# Side-chain swaps in a nanobody against the purine hydroxylase delta subunit

The target is the bacterial purine hydroxylase delta subunit apoprotein: MNTSLNTFRLEMKVNGQLVSLDIPPTLRLIDVLRDELRLTGTKEGCGEGECGACSVLLDGKLVNSCLILAPQAHGKEVITIEGLAAQGELHILQKSFAEAGAIQCGFCTPGMILAAKALLDSNPCPTREEIALAISGNLCRCTGYVKIIEAIELAARRLREEKVQEAC

The starting nanobody, numbered sequentially along its chain, is: QVQLVESGGGLVQVGGSLRLSCVVSGSIPSNYIMGWYRQAPGKRREMVADINIFGMARYAGSVKGRFTISRDNAKKTSYLQMNNVKPEDTGVYYCRLETRSDYWGQGTQVTVSS

Computed backbone of the complex, before any changes:
């Protein structure tokens, strides 16, 4: 069998950039992001969906990229941690995590920030309980969850102030 | 079908600057890594720099801080800005297009004169 017949033309938008690549249809989304596109900010911890280190946004929804076959992203938009910076500026979530002391080894941080982004995109005034639930699929063994929750609360407040929004 | 054309090579004095360009022609998927490699006489071809479609670059230690790689996705072009060149920078510079298939240019000579 000709091995060229075992490829899939994947077309998707990644961090605002339209990409087109020929891949084996059995690659996972994380394999494409890390190995084909060299977007290594997405981490793989368990590979089984238990730790959330591989979290990305797929059409705005938080997913475990280690559990997604790459063809499932066809025609969709993927946002990774690298895509949160706009015009060379760090996203307010990234700044707030650093300022609140919510980053130690940094392995869990990309997934946590993207989980927080998914939350704050739909709920600009989350309660502490809502924050805890939003990150419940993300394990961190280096950073205390109290600091992570504080960072997300700080980011939520800053985002509301930036938009001159007082709906809390 | 896919062709890589290097330009900008030539003679440059020690401490000087030179800018190499590589234009890709032909039909390829949009995802590719543009690289520059070099080969001095009697030595192995070595990586100098590469850059992904998002503009994230890597450099060999020997050129870090002196060379800058960039790319223009619309023009399918990569650039290697060579500053503060040294005699050891002399060699043939090859453009590489990294997809799941590898493509190489014919090379352009860079000669650093003392």
């Amino acid at each position: 069998m000709n091995t060229s017949l075992n490829t899939f033309r994947l077309e998707m938008k990644v961090n605002g950039q339209l990409v087109s690549l020929d891949i084996p249809p059995t690659l996972r989304l994380i394999d494409v992001l890390r190995d084909e596109l060299r977007l290594t900010g997405t981490k793989e911890g368990c590979g089984e969906g238990e730790c959330g280190a591989c979290s990305v946004l797929l059409d705005g929804k938080l997913v475990n990229s280690c559990l997604i076959l790459a063809p499932q992203a066809h025609g969709k938009e993927v946002i990774t941690i690298e895509g949160l910076a706009a015009q060379g500026e760090l996203h307010i979530l990234q700044k707030s995590f650093a300022e609140a002391g919510a980053i130690q080894c940094g392995f869990c941080t990309p997934g946590m920030i993207l989980a927080a982004k998914a939350l704050l995109d739909s709920n600009p005034c989350p309660t502490r309980e809502e924050i805890a639930l939003a990150i419940s699929g993300n394990l961190c063994r280096c950073t205390g969850y109290v600091k992570i929750i504080e960072a997300i609360e700080l980011a939520a407040r800053r985002l509301r102030e930036e938009k001159v929004q007082e709906a809390c | 079908q896919v062709q890589l054309v290097e330009s900008g090579g030539g003679l440059v004095q020690v401490g000087g600057s030179l800018r190499l360009s590589c234009v890709v022609s032909g039909s390829i998927p949009s995802n590719y890594i543009m690289g520059w490699y070099r080969q001095a006489p009697g030595k192995r071809r070595e990586m100098v720099a590469d850059i992904n479609i998002f503009g994230m670059a890597r450099y060999a230690g020997s050129v870090k801080g002196r060379f800058t790689i960039s790319r223009d996705n619309a023009k399918k072009t990569s650039y290697l800005q060579m500053n503060n060149v040294k005699p050891e920078d002399t060699g043939v510079y090859y453009c590489r297009l990294e997809t799941r298939s590898d493509y190489w240019g014919q090379g352009t000579q860079v000669t650093v004169s003392s």

All structures and binding outcomes here are computed predictions rather than measurements.

## S to Y at position 30, F to W at position 54

Q: Is the mutant carrying these two nanobody swaps worth pursuing for binding?

A: Yes, it is predicted to bind better. In CDR1, S30 hydrogen-bonds to the backbone of target L18 and S20. Y30 instead lies against target S20 and L21 and hydrogen-bonds to D22, while nanobody Y32 gains contacts along the same strand. In CDR2, W54 keeps the phenylalanine's contacts with target V14, Q17, L37 and L39 and adds a hydrogen bond to the N15 backbone. Either swap could be responsible, and both enter the working design.

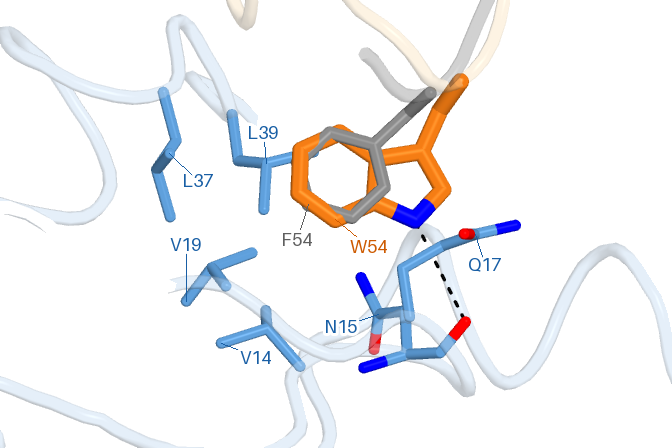
F to W at position 54 beside target V14, N15, Q17, V19, L37 and L39, with the old side chain gray, the new one orange and target residues blue. Throughout, dashed lines are the polar contacts of just the one model drawn; only those that persist from model to model count as bonds in the text.

## Y to S at position 30, I to Q at 33, W to F at 54, T to R at 99

Q: Can you help me understand how these four swaps affect recognition of the target?

A: Predicted recognition suffers badly, and no reliable complex emerges. The mutant undoes both earlier swaps and puts a polar group where nanobody I33 touches target E36, L37 and R38. Nanobody T99 has no steady contact to lose. The four effects cannot be separated.

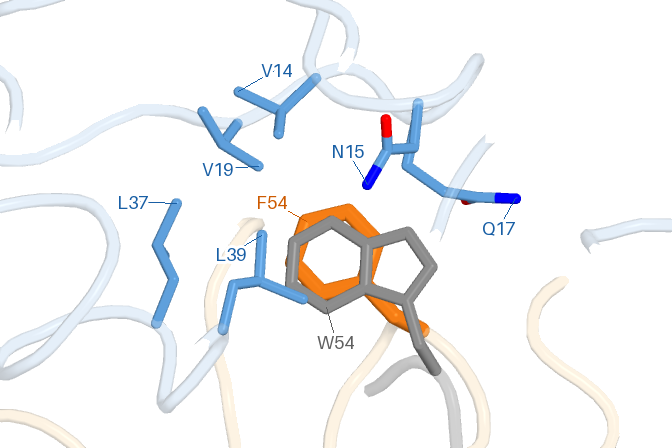
W to F at position 54, with target V14, N15, Q17, V19, L37 and L39.

## I to S at position 53, E to D at position 98

Q: Suppose both swaps are present. Does the nanobody become a poorer binder?

A: Yes, a far poorer one in the prediction, with no dependable placement. Nanobody I53 rests against target Q17, and E98 in CDR3 forms a salt bridge with target R38. Serine offers less surface, and aspartate keeps the charge but shortens its reach, so either could matter.

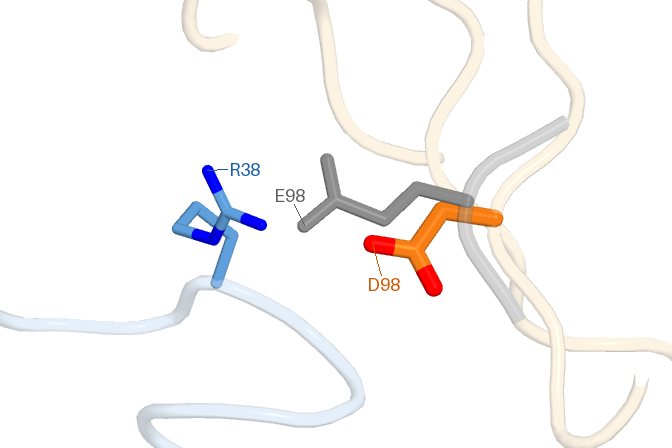
E to D at position 98, laid onto the working design's pose, with target R38.

## W to D at position 54

Q: Does W to D at position 54 hurt binding?

A: Yes, predicted binding falls sharply, and the pose becomes uncertain. Nanobody W54 covers a largely hydrophobic patch that includes target V14, L37 and L39. A small, charged aspartate probably covers little of it and is costly to bury.

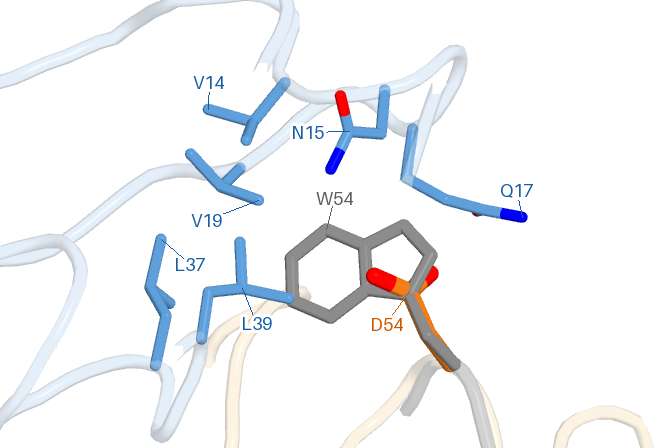
W to D at position 54, laid onto the working design's pose, with target V14, N15, Q17, V19, L37 and L39.

## P to G at position 29, Y to G at 30, W to M at 54, R to L at 100

Q: Is this four-swap mutant worth pursuing for binding?

A: No, it is expected to bind far worse, and it finds no convincing position. The nanobody loses the rings of Y30 and W54, along with R100's salt bridge to target E36. P29 makes no steady contact, but adjacent glycines may loosen CDR1. No single swap can be blamed.

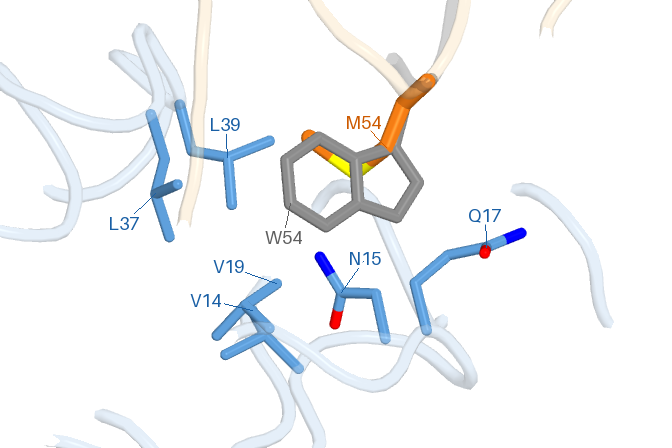
W to M at position 54, laid onto the working design's pose, with target V14, N15, Q17, V19, L37 and L39.

## Y to W at position 30, R to K at 58, E to G at 98, R to E at 100

Q: What do these swaps do to recognition of the target?

A: Modelled recognition is much weaker, with no trustworthy complex. Nanobody E98 and R100 can no longer form their salt bridges to target R38 and E36, and E100 would face a like charge. K58 stays positive near target R38, while W30 lacks the tyrosine's hydroxyl. The lost charge pairing is a plausible but unisolated cause.

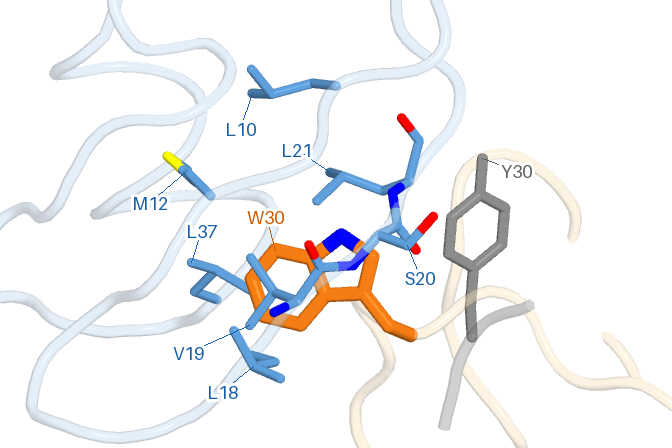
Y to W at position 30, laid onto the working design's pose, with target L10, M12, L18, V19, S20, L21 and L37.

## P to A at position 29, Y to F at 30, Y to G at 32, N to D at 52

Q: Suppose we make all four swaps. Do we get a poorer binder?

A: Yes, a much poorer one by prediction, and its placement is unresolved. Nanobody Y32 lies across target V19, L21 and L37 and hydrogen-bonds to the S20 backbone, a role glycine cannot fill. Nanobody N52 hydrogen-bonds to the backbone of target L37 and R38, and aspartate lacks its amide donor. Changes at 29 and 30 may also contribute.

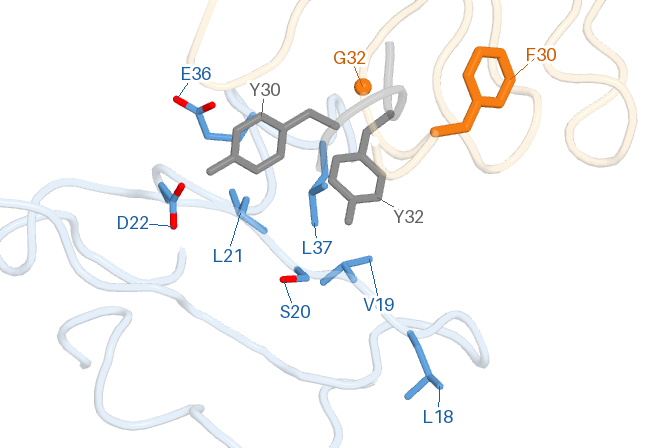
Y to G at position 32 and Y to F at 30, laid onto the working design's pose, with target L18, V19, S20, L21, D22, E36 and L37.

## T to R at position 99

Q: Does T to R at position 99 hurt binding?

A: No, it is predicted to help. Where threonine has no steady partner, nanobody R99 forms a salt bridge with target E36 and a hydrogen bond to the D35 backbone. A long, positive side chain seems to suit this acidic stretch of helix, even though nanobody E98 loses its bridge to target R38 and nanobody Y30 slips off target S20. R99 joins the working design, so its earlier appearance among four swaps was a poor guide to its own effect.

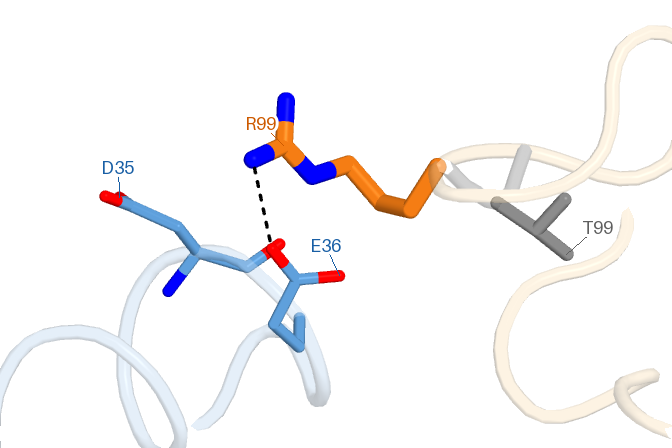
T to R at position 99, with target D35 and E36.

## P to I at position 29, Y to P at 32, N to A at 52, R to G at 100

Q: Is this combination worth pursuing for binding?

A: No, computed binding is far worse, and the nanobody has no settled pose. Its P29 only grazes target S20, but the other swaps remove Y32's ring, N52's hydrogen-bonding amide and R100's salt bridge to target E36. The damage may be shared among them.

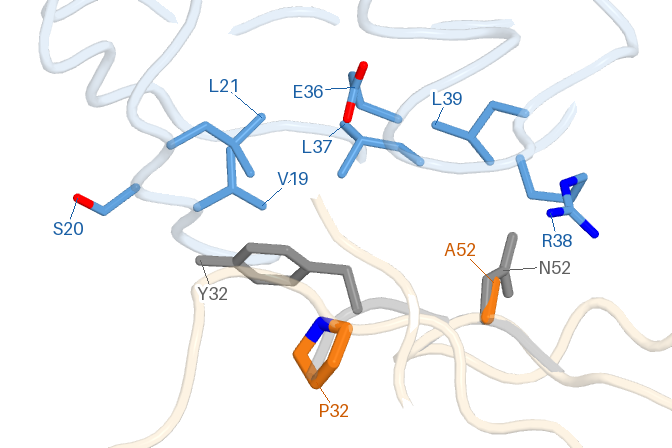
Y to P at position 32 and N to A at 52, laid onto the working design's pose, with target V19, S20, L21, E36, L37, R38 and L39.

## N to D at position 31, M to Q at 56, R to N at 58, R to Q at 100

Q: Could you explain the effect of these swaps on recognition?

A: Predicted recognition improves. Nanobody Q100 trades the salt bridge with target E36 for a hydrogen bond, touches target L21 and bonds to the D22 backbone, both contacts that nanobody Y30 gives up. N58 removes a positive charge near target R38, possibly easing repulsion, although nanobody R99 now sits near that arginine. Q56 touches target E82 as methionine does, and position 31 still has no steady contact. None earns individual credit, and all four enter the working design.

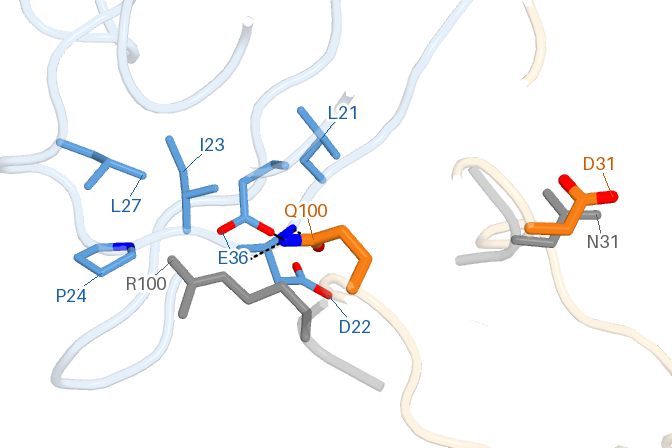
R to Q at position 100 and N to D at 31, with target L21, D22, I23, P24, L27 and E36.

## R to N at position 99

Q: Suppose R to N at position 99 is present. Is the nanobody a poorer binder?

A: Yes, it is modelled as a far poorer one. Nanobody N99 manages only a hydrogen bond to the backbone of target E36, losing the salt bridge and the contact with D35. As with threonine, a short, neutral side chain appears unable to do arginine's job.

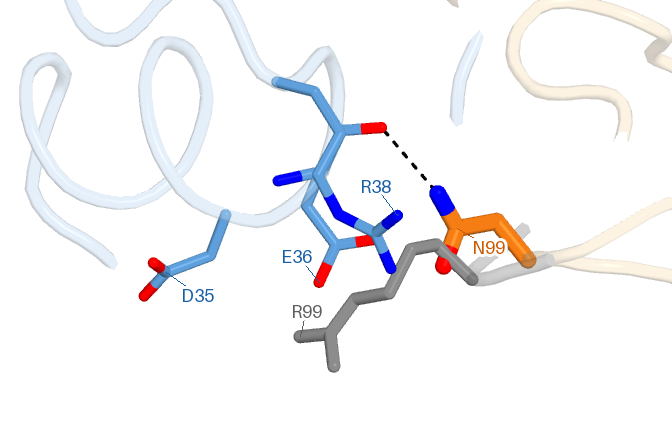
R to N at position 99, with target D35, E36 and R38.

## Y to L at position 32

Q: Does Y to L at position 32 hurt binding?

A: Yes, predicted binding weakens. Nanobody L32 still touches target V19, L21 and L37, but the hydrogen bond to the S20 backbone disappears. Nanobody Y30 regains target L21 without making up the difference. This site seems to reward tyrosine's combination of a ring and a polar tip.

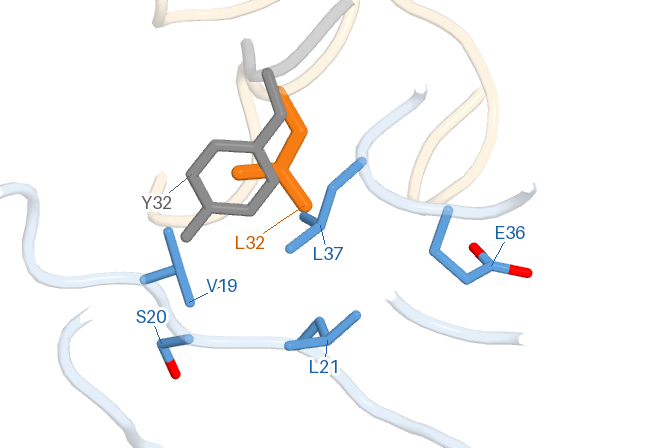
Y to L at position 32, with target V19, S20, L21, E36 and L37.

## Y to F at position 32, R to E at position 99

Q: Is this double mutant worth pursuing for binding?

A: No, it is predicted to bind much worse, with no credible pose. Nanobody F32 lacks the tyrosine's hydroxyl, and E99 would bring a negative charge toward target D35 and E36. Repulsion fits the other results at 99, but either swap may contribute.

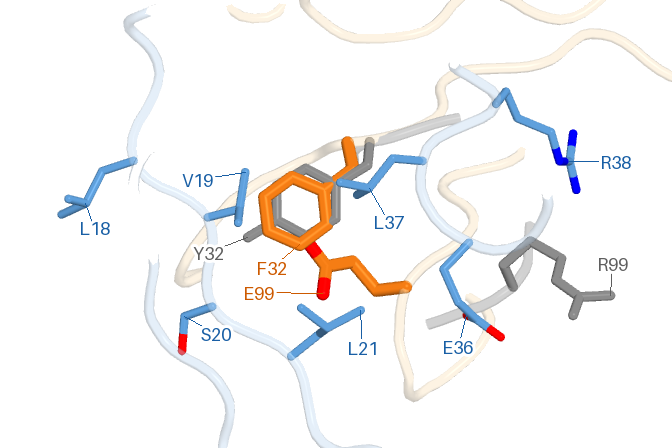
Y to F at position 32 and R to E at 99, with target L18, V19, S20, L21, E36, L37 and R38.

## I to F at position 53

Q: How does I to F at position 53 affect recognition?

A: Predicted recognition looks essentially the same. Either nanobody side chain rests against target Q17, so the ring finds no new partner. Nanobody W54 loses its hydrogen bond to target N15 with little apparent cost. The working design keeps I53.

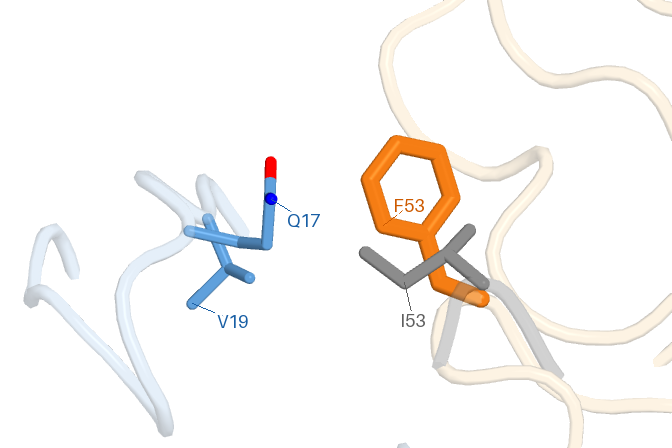
I to F at position 53, with target Q17 and V19.

## Y to L at position 30, Q to K at position 56

Q: Suppose these two swaps are present. Does binding become poorer?

A: Yes, far poorer in the prediction, and the complex is ill-defined. Leucine cannot reproduce nanobody Y30's hydrogen bond to target D22. Lysine at 56 might seem a good partner for target E82, but any benefit is hidden, and the two effects remain entangled.

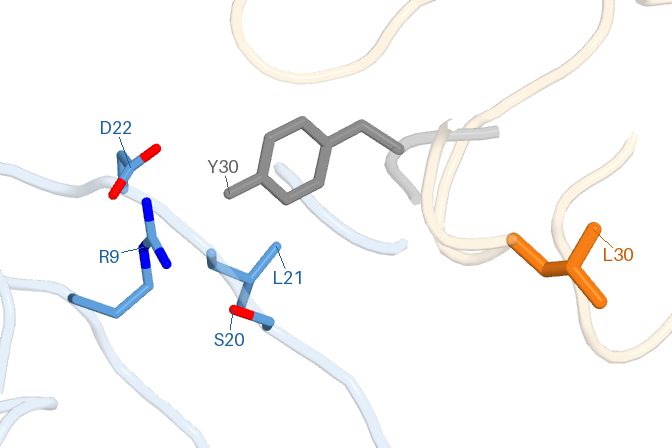
Y to L at position 30, laid onto the working design's pose, with target R9, S20, L21 and D22.

## W to F at position 54

Q: Does W to F at position 54 hurt binding?

A: Yes, the predicted loss is large. Nanobody F54 still touches target V14, N15, Q17, L37 and L39, but loses V19 and the hydrogen bonds to the V14 and N15 backbone. Since the N15 bond was expendable in the mutant at 53, tryptophan's advantage probably lies in its broader ring and its hydrogen bonding together.

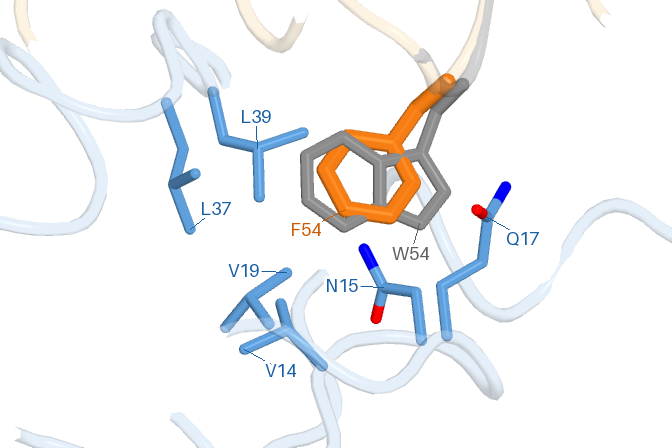
W to F at position 54, with target V14, N15, Q17, V19, L37 and L39.

## What this target wants from a binder

The best design overall is the working design, carrying Y30, D31, W54, Q56, N58, R99 and Q100: QVQLVESGGGLVQVGGSLRLSCVVSGSIPYDYIMGWYRQAPGKRREMVADINIWGQANYAGSVKGRFTISRDNAKKTSYLQMNNVKPEDTGVYYCRLERQSDYWGQGTQVTVSS

It is predicted to bind far better than the starting nanobody, although its modelled interface is only moderately certain.

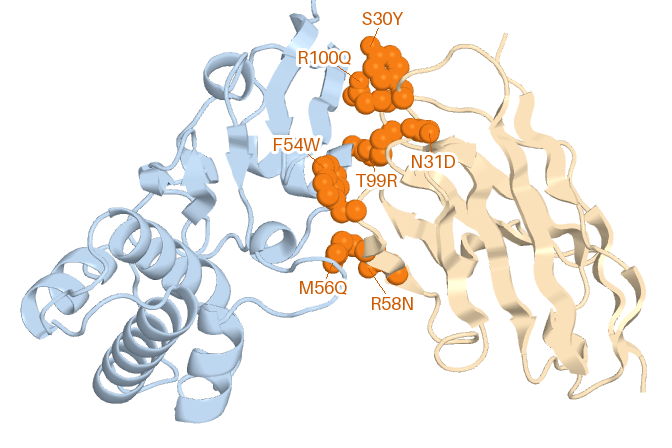
The whole final complex, with the target pale blue, the nanobody pale orange and side chains that differ from the start as orange spheres.

Single swaps give the clearest lessons. The predictions favor tryptophan at nanobody position 54 over the patch around target V14, L37 and L39, tyrosine at 32 against the V19 to L21 strand, and arginine at 99 beside D35 and E36. Position 53 accepts isoleucine or phenylalanine.

With less direct support, they favor nanobody Y30 and Q100 as hydrogen-bonding partners for target D22, and N52 against the target's L37 and R38 backbone. Target R38 is met by the nanobody's acidic D50 and E98, with I33 alongside and a neutral residue at 58.

The predictions argue against a smaller or acidic side chain at 54, leucine at 32, a short neutral residue at 99 and, less certainly, a negative charge facing target E36.